Mutating an antibody against a cysteine-rich CPXCG protein

A tyrosine set between a proline and two cysteines is the most distinctive residue of this site, offering a binder both an aromatic ring and backbone groups for hydrogen bonding. It belongs to the target, a cysteine-rich CPXCG protein from Gammaproteobacteria, and the binder is an antibody Fv. Every structure and binding outcome here is a computer prediction, not a measurement.

Target: MNEERLDTRPIHCPYCNMPFELLVDASQGSHETWEDCPYCCAPIQLRIIVSPYDGELEDVLVGRDDEVL

Starting binder: VH: EVQLVQSGAEVKKPGESLKISCKGSGYTFTSYVIGWVRQMPGKGLEWMGMINPGFGGTRYSPSFQGQVTISADKSITTAYLQWSSLKASDTAMYYCARTEISDGTITVDPWGQGTLVTVSS VL: DIVMTQTPLSSPVTLGQPASISCRSSQSLYYSDDIHYLSWLQQRPGQPPRLLIYKASDRFSGVPDRFSGSGAGTDFTLKISRVEAEDVGVYYCMQTLEPPYTFGGGTKVEIK

Predicted starting complex, target first:
Amino acid sequence: MNEERLDTRPIHCPYCNMPFELLVDASQGSHETWEDCPYCCAPIQLRIIVSPYDGELEDVLVGRDDEVL
Amino acid sequence: EVQLVQSGAEVKKPGESLKISCKGSGYTFTSYVIGWVRQMPGKGLEWMGMINPGFGGTRYSPSFQGQVTISADKSITTAYLQWSSLKASDTAMYYCARTEISDGTITVDPWGQGTLVTVSS
Amino acid sequence: DIVMTQTPLSSPVTLGQPASISCRSSQSLYYSDDIHYLSWLQQRPGQPPRLLIYKASDRFSGVPDRFSGSGAGTDFTLKISRVEAEDVGVYYCMQTLEPPYTFGGGTKVEIK
């Protein structure tokens, strides 16, 4: 259900530089996804990196839609 | 001069559709967010939502999610607010406003002149 | 949603006298970038709103220096040092910390 909390990671929008808290589901393992900036509505490319050893969130790489992460 | 010019007043009946416009000029349209604000007769201001015309991304106030559609056509530097089926409670003045978002700062300037929408049977 | 509460609802003022408008937010508008995300708008009769103050205290371009903003956290004040006839209208505080952006209920400034 919703008893477990998702990881949160503060990030800055690569377009408008506004900060916000990103909710991350590390249970999927490492993956790529997208989020719209809550301020400027621009699409943010995300690469979620999860440790293969303990399943914990290691990093969130943030980029514009034209960047390779 | 940076300007937002809105379409003219509308008189409609309940159940009719409507799309009002907000044309920007004097600035790079795709570099700023356009927000929509409702002012019911004799009342205060209510933020409805916004659009980034560069990407087409939108954000709605929960009170307006599913009630209106915000869109833009960047080729004619115009943002839109539309209803598929108007209600009498949609009678209000509607403003568009440009929102600058940069370096942790949000300004709301300029504002359009407003579009009065009257919905009555 | 952040609730914005404005007082007073109406502020009748003698020409040349000061006016003071209070705005309180349901949560702090201060962020770790040292910015207070609070703006003040003026709506003259029959006109759209216009921006007066942003970042709680920064006067927008073209706004006379008789308008000043102050405050921090959850409590903010707009002051007009000497009210002029063209200052008649409704004043709104607006938080821009997080969507949905929200406004105070408005304060009507009028000449008595």

Numbering is sequential along each chain, not by an antibody scheme. At the start, that tyrosine, target Y39, meets heavy-chain M50 and I101 and light-chain L97 and P99. Heavy-chain V33 and N52 engage target C40, while heavy-chain F55 lies against target Y15, A42 and P43. Light-chain Y37 and Y31 cover target M18 and P19. Each variant is made from the best design so far, the incumbent.

Heavy-chain D103→E + light-chain P99→L: predicted to be a worse binder. Heavy-chain D103 grazes target C16 and N17, and light-chain P99 rests on target Y39. Glutamate keeps the charge but reaches farther, while leucine removes proline's restraint on the backbone. Either could disturb the fit, but the variant cannot be placed reliably on the target, so its new contacts are unknown. Neither mutation is kept.

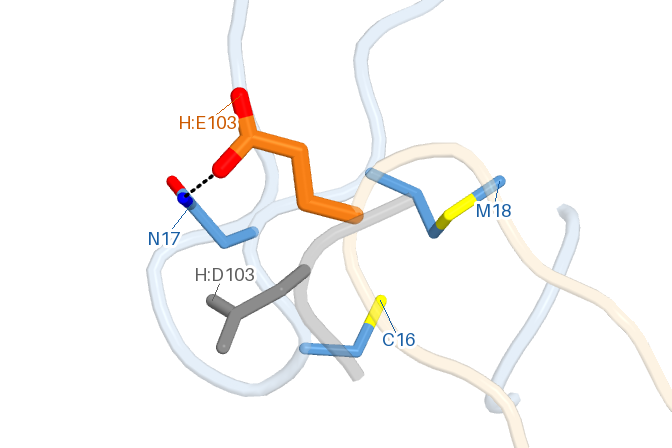
Heavy-chain D103→E near target C16, N17 and M18, with the old side chain gray, the new one orange and target residues blue. In every panel, a dashed line is a polar contact in that particular model; a bond that most other predictions lack is treated as absent in the text.

Upon heavy-chain D103→L + light-chain Y101→H, the complex is predicted to form far less readily. Both original contacts are marginal, heavy-chain D103 with target C16 and N17 and light-chain Y101 with target Y39. They do not explain so large a loss, and no dependable binding geometry emerges. Perhaps these side chains help shape their own loops. The starting design stays.

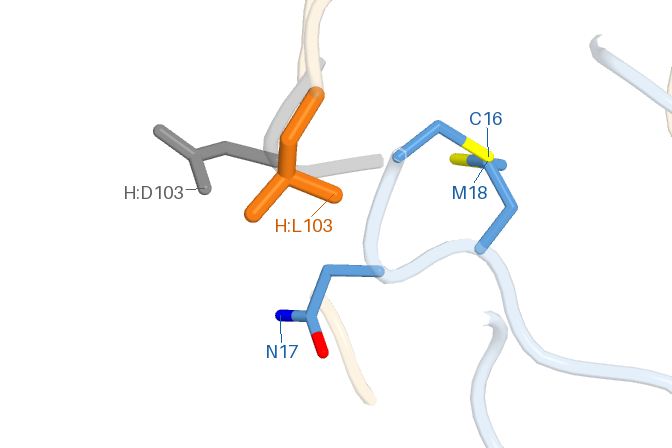
Heavy-chain D103→L beside target C16, N17 and M18.

Relative to the incumbent, heavy-chain M50→L + F55→W is expected to bind worse. Heavy-chain M50 lies against target Y39 and C41, and heavy-chain F55 covers target Y15, A42 and P43. Both replacements are hydrophobic, but leucine branches where methionine is slender, and tryptophan enlarges the ring. Shape may be the problem, although the variant's placement is uncertain. The pair is dropped.

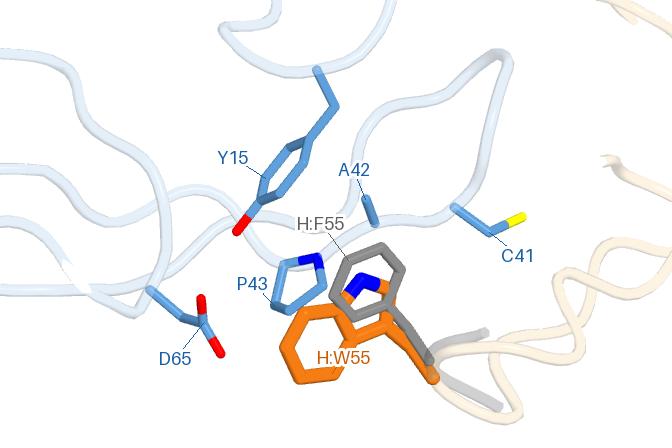
Heavy-chain F55→W with target Y15, A42 and P43.

Heavy-chain N52→F + F55→R + G104→E modifies the binder next, and its predicted affinity falls steeply. Heavy-chain N52 hydrogen-bonds to the backbone of target C40, which a phenylalanine side chain cannot do. Arginine brings charge to a largely nonpolar patch, and glutamate adds bulk and charge where glycine skims target M18. All three are plausible liabilities, but no trustworthy complex is available to inspect. None is kept.

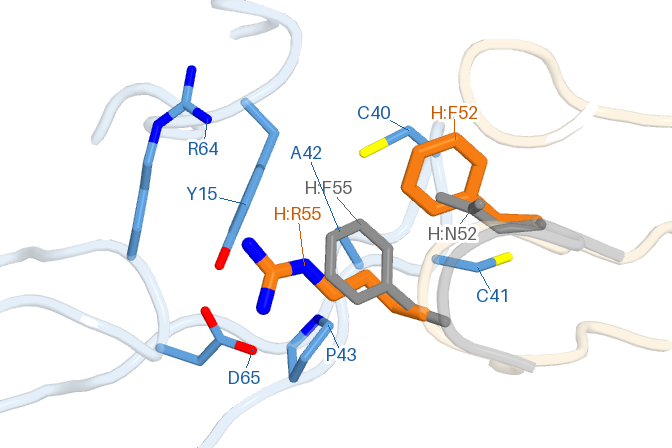
Heavy-chain N52→F + F55→R, overlaid on the incumbent's pose, with target Y15, C40, C41, A42 and P43.

Heavy-chain N52→Q + light-chain Y31→N + Y37→F is evaluated for binding, and the computed call is neutral. The binder, however, sits differently. The longer glutamine lies against target P38 and Y39 instead of bonding to the C40 backbone, and the light-chain positions let go of target P19 and M18. A similar outcome can thus conceal a different interface. The incumbent is unchanged.

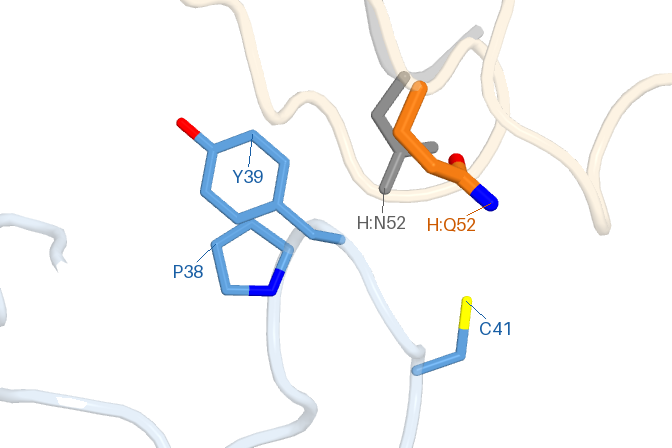
Heavy-chain N52→Q with target P38, Y39 and C41, the old binder overlaid on the new pose.

Heavy-chain V33→A + S102→T: predicted to be a far worse binder. Heavy-chain V33 presses on target C40, and alanine may be too short to reach it. Threonine adds a branch close to the backbone where serine only brushes target C16. The variant finds no convincing placement, so lost packing and crowding both remain guesses, and it is discarded.

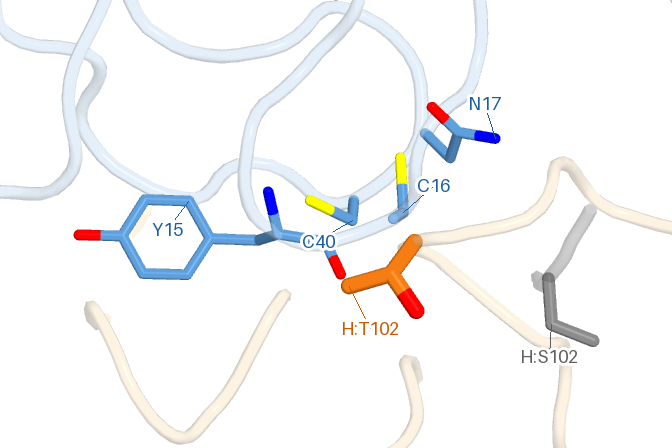
Heavy-chain S102→T, overlaid on the incumbent's pose, with target Y15, C16, N17 and C40.

Upon heavy-chain T58→N + D103→S + light-chain Y31→F, the modelled complex forms far less readily. Heavy-chain T58 grazes target C41, heavy-chain D103 grazes target C16 and N17, and light-chain Y31 rests on target P19. The mutations look mild, with the tyrosine losing only its hydroxyl. The old contacts do not explain the drop and the new ones are unresolved. The starting design remains the incumbent.

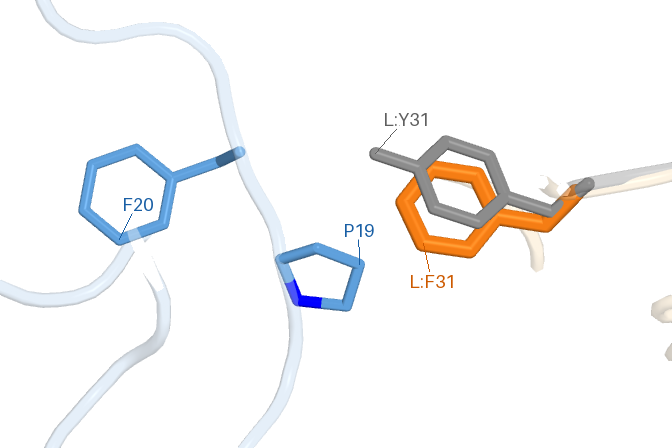
Light-chain Y31→F, overlaid on the incumbent's pose, beside target P19 and F20.

Relative to the incumbent, heavy-chain V33→L + light-chain L97→F is predicted to bind about the same. The new leucine still meets target C40. Light-chain F97 keeps the hydrogen bond to target Y39, understandably, since the binder's backbone makes it. Elsewhere, heavy-chain M50 loses target Y39 and heavy-chain I101 loses target C40, so the added bulk seems to be accommodated without benefit. The pair is not carried forward.

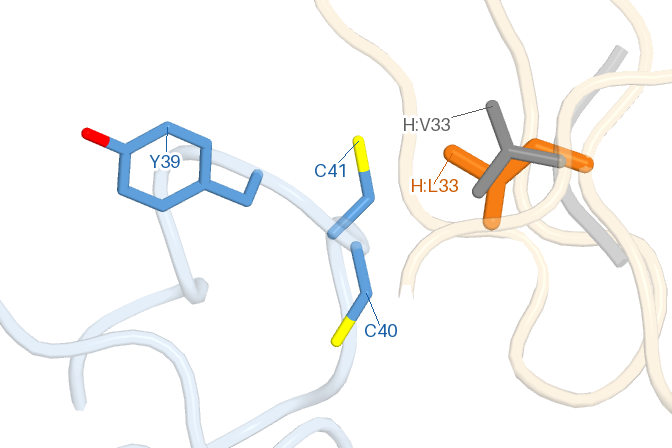
Heavy-chain V33→L with target Y39, C40 and C41.

With heavy-chain F55→N + I101→Y + light-chain P99→Y, the binder's predicted affinity falls. Heavy-chain I101 bridges both halves of the site, touching target C16, M18, Y39 and C40, and tyrosine may be too large there. Asparagine removes the ring lying on target Y15, A42 and P43, while another tyrosine replaces the compact proline beside target Y39. No clear bound arrangement emerges, and all three are dropped.

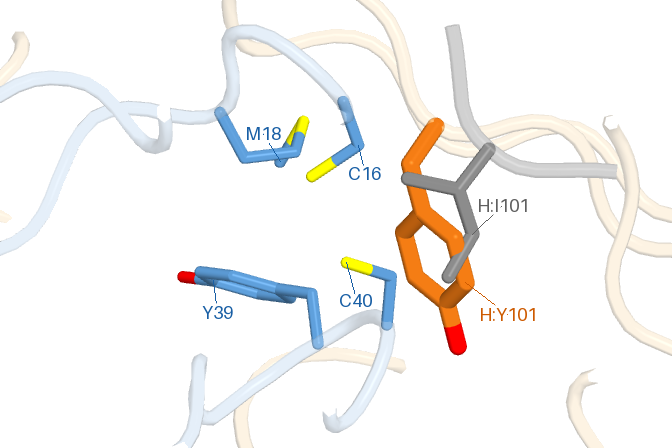
Heavy-chain I101→Y among target C16, M18, Y39 and C40.

Light-chain S32→I + Y101→F is assessed for binding, and the prediction is favorable. The serine has no lasting contact, whereas isoleucine reaches target P19, whose nonpolar ring suits a hydrocarbon side chain. Phenylalanine grazes target Y39 as the tyrosine did. The added packing is the visible difference, but losing the hydroxyl could matter too. Both mutations enter the new incumbent.

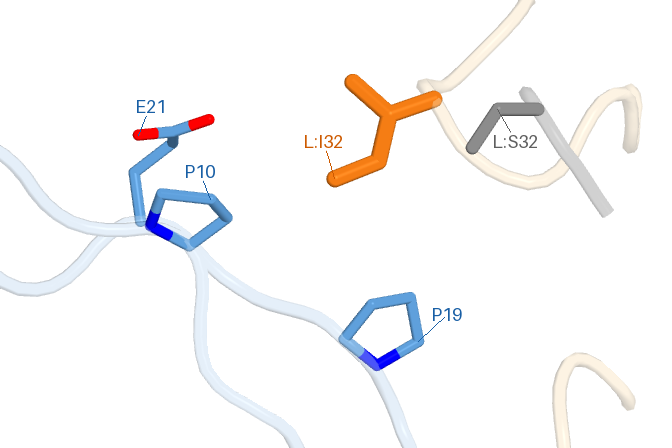
Light-chain S32→I with target P10, P19 and E21.

Heavy-chain F55→H + light-chain I35→T: expected to be a far worse binder. Histidine offers a smaller, more polar ring to target Y15, A42 and P43. Light-chain I35 has no stable target contact, so suspicion falls on the histidine, although threonine could alter its own loop. The variant's position is too uncertain to settle this, and the incumbent stands.

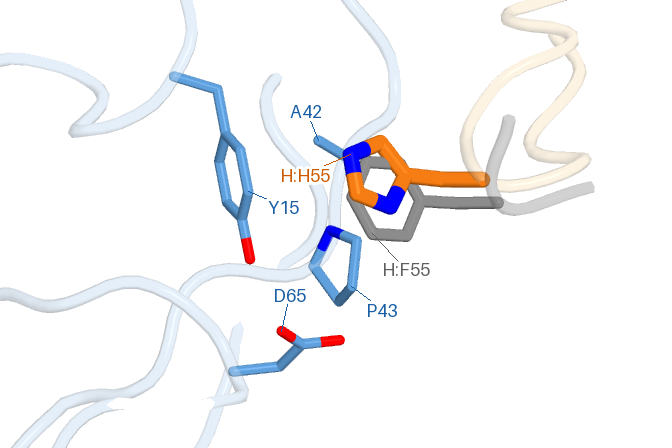
Heavy-chain F55→H with target Y15, A42, P43 and D65.

Upon heavy-chain G54→K + S102→N + light-chain I35→V + Y37→L, the complex is predicted to form more readily. Heavy-chain position 54 and light-chain position 35 make no consistent contact before or after. The asparagine skims target C16, where serine skims both C16 and M18, and the leucine touches target M18 more lightly than tyrosine does. Meanwhile light-chain Y31 gains target M18 and light-chain P99 picks up target Y39, which heavy-chain I106 loses. The benefit may therefore be indirect, with neighbors settling differently. All four mutations are carried forward.

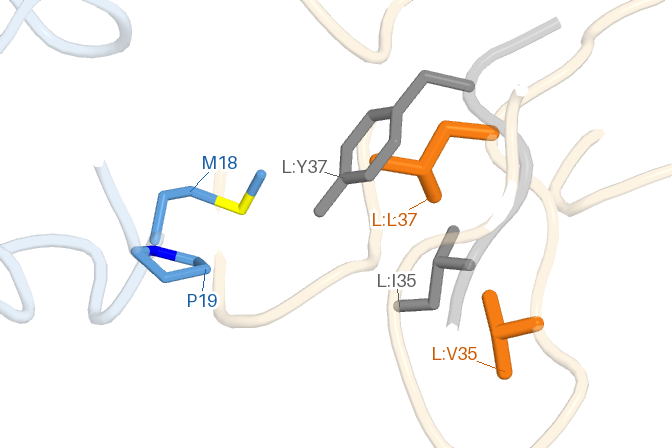
Light-chain I35→V + Y37→L with target M18 and P19.

Relative to the incumbent, heavy-chain F55→M + N102→R + light-chain F101→Y is predicted to bind far worse. Heavy-chain F55 now touches target D65 as well as Y15, A42 and P43, and flexible methionine lacks its flat face. Arginine adds length and charge near target C16, and tyrosine restores a hydroxyl to a ring now resting on target Y39. Any of these could contribute, and no reliable complex shows which. The variant is set aside.

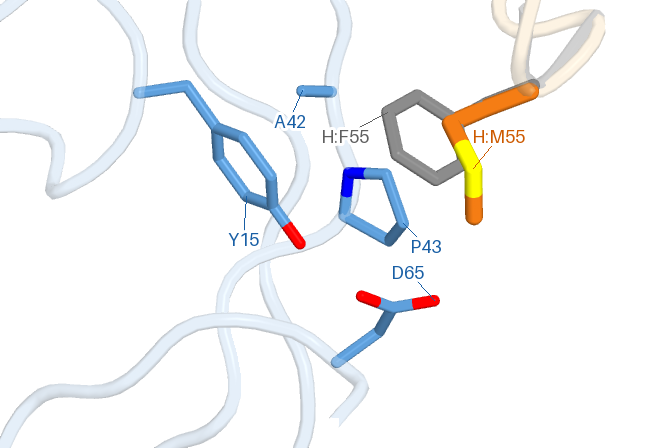
Heavy-chain F55→M, overlaid on the incumbent's pose, with target Y15, A42, P43 and D65.

Light-chain Y31→L + I32→G + P99→N modifies the binder, and its computed affinity rises. Leucine keeps the tyrosine's contacts with target M18 and P19, suggesting that this nonpolar surface needs no aromatic partner. Light-chain I32 no longer holds the target in the incumbent, and glycine does not either. Asparagine gives up the proline's contact with target Y39, which heavy-chain I106 regains and heavy-chain M50 loses. These exchanges do not clearly explain the gain. The variant becomes the incumbent.

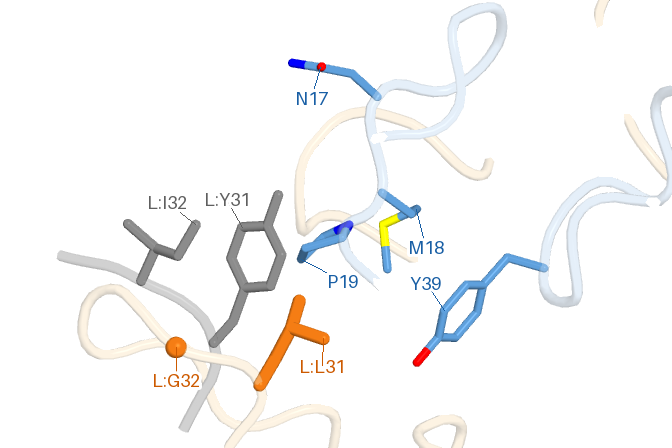
Light-chain Y31→L + I32→G with target N17, M18, P19 and Y39.

Heavy-chain S31→E + D103→N is evaluated, and the predicted effect on binding is neutral. Heavy-chain position 31 makes no lasting contact either way. By now heavy-chain D103 forms a backbone-to-backbone hydrogen bond with target C16, and both touches and hydrogen-bonds to target N17. Asparagine loses only the bond to N17, which suggests that neither that bond nor the charge at this position is essential. The incumbent is retained.

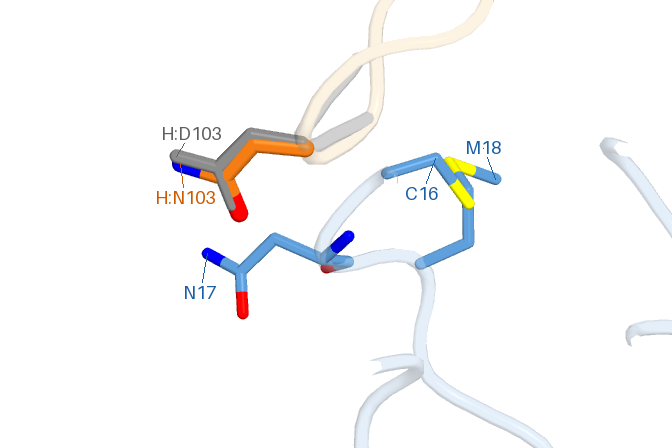
Heavy-chain D103→N with target C16, N17 and M18.

The best design overall carries heavy-chain G54→K + S102→N and light-chain Y31→L + S32→G + I35→V + Y37→L + P99→N + Y101→F. It is predicted to bind far better than the start, with a confidently modelled interface.

Final binder: VH: EVQLVQSGAEVKKPGESLKISCKGSGYTFTSYVIGWVRQMPGKGLEWMGMINPKFGGTRYSPSFQGQVTISADKSITTAYLQWSSLKASDTAMYYCARTEINDGTITVDPWGQGTLVTVSS VL: DIVMTQTPLSSPVTLGQPASISCRSSQSLYLGDDVHLLSWLQQRPGQPPRLLIYKASDRFSGVPDRFSGSGAGTDFTLKISRVEAEDVGVYYCMQTLENPFTFGGGTKVEIK

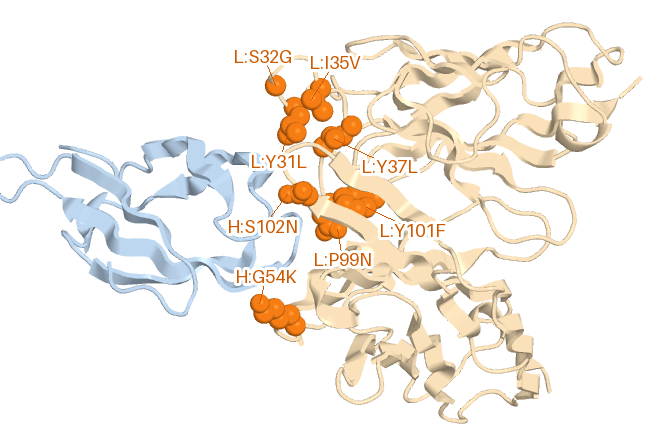
The whole final complex, with the target pale blue, the binder pale orange and side chains that differ from the start as orange spheres.

The predictions favor keeping the heavy-chain core: phenylalanine at 55 against target Y15, A42 and P43, isoleucine at 101 bridging the site, and asparagine at 52 bonded to the target C40 backbone. Heavy-chain M50, R59 and I106 add packing around them. Heavy-chain position 33 accepts valine or leucine against target C40, and heavy-chain position 103 accepts aspartate or asparagine beside target C16 and N17. On the light chain, they favor a combination with leucines at 31 and 37 near target M18, phenylalanine at 101, and a backbone hydrogen bond from position 97 to target Y39.

On the heavy chain, the predictions argue most consistently against replacing F55, even with another ring. They also disfavor variants with alanine at 33, an aromatic residue at 52 or 101, threonine or arginine at 102, or glutamate, leucine or serine at 103. Every mutation comes with others, so each preference is an inference. Together they favor closely fitted nonpolar side chains and preserved backbone hydrogen bonds at the center, with room for change mainly in the light-chain loops.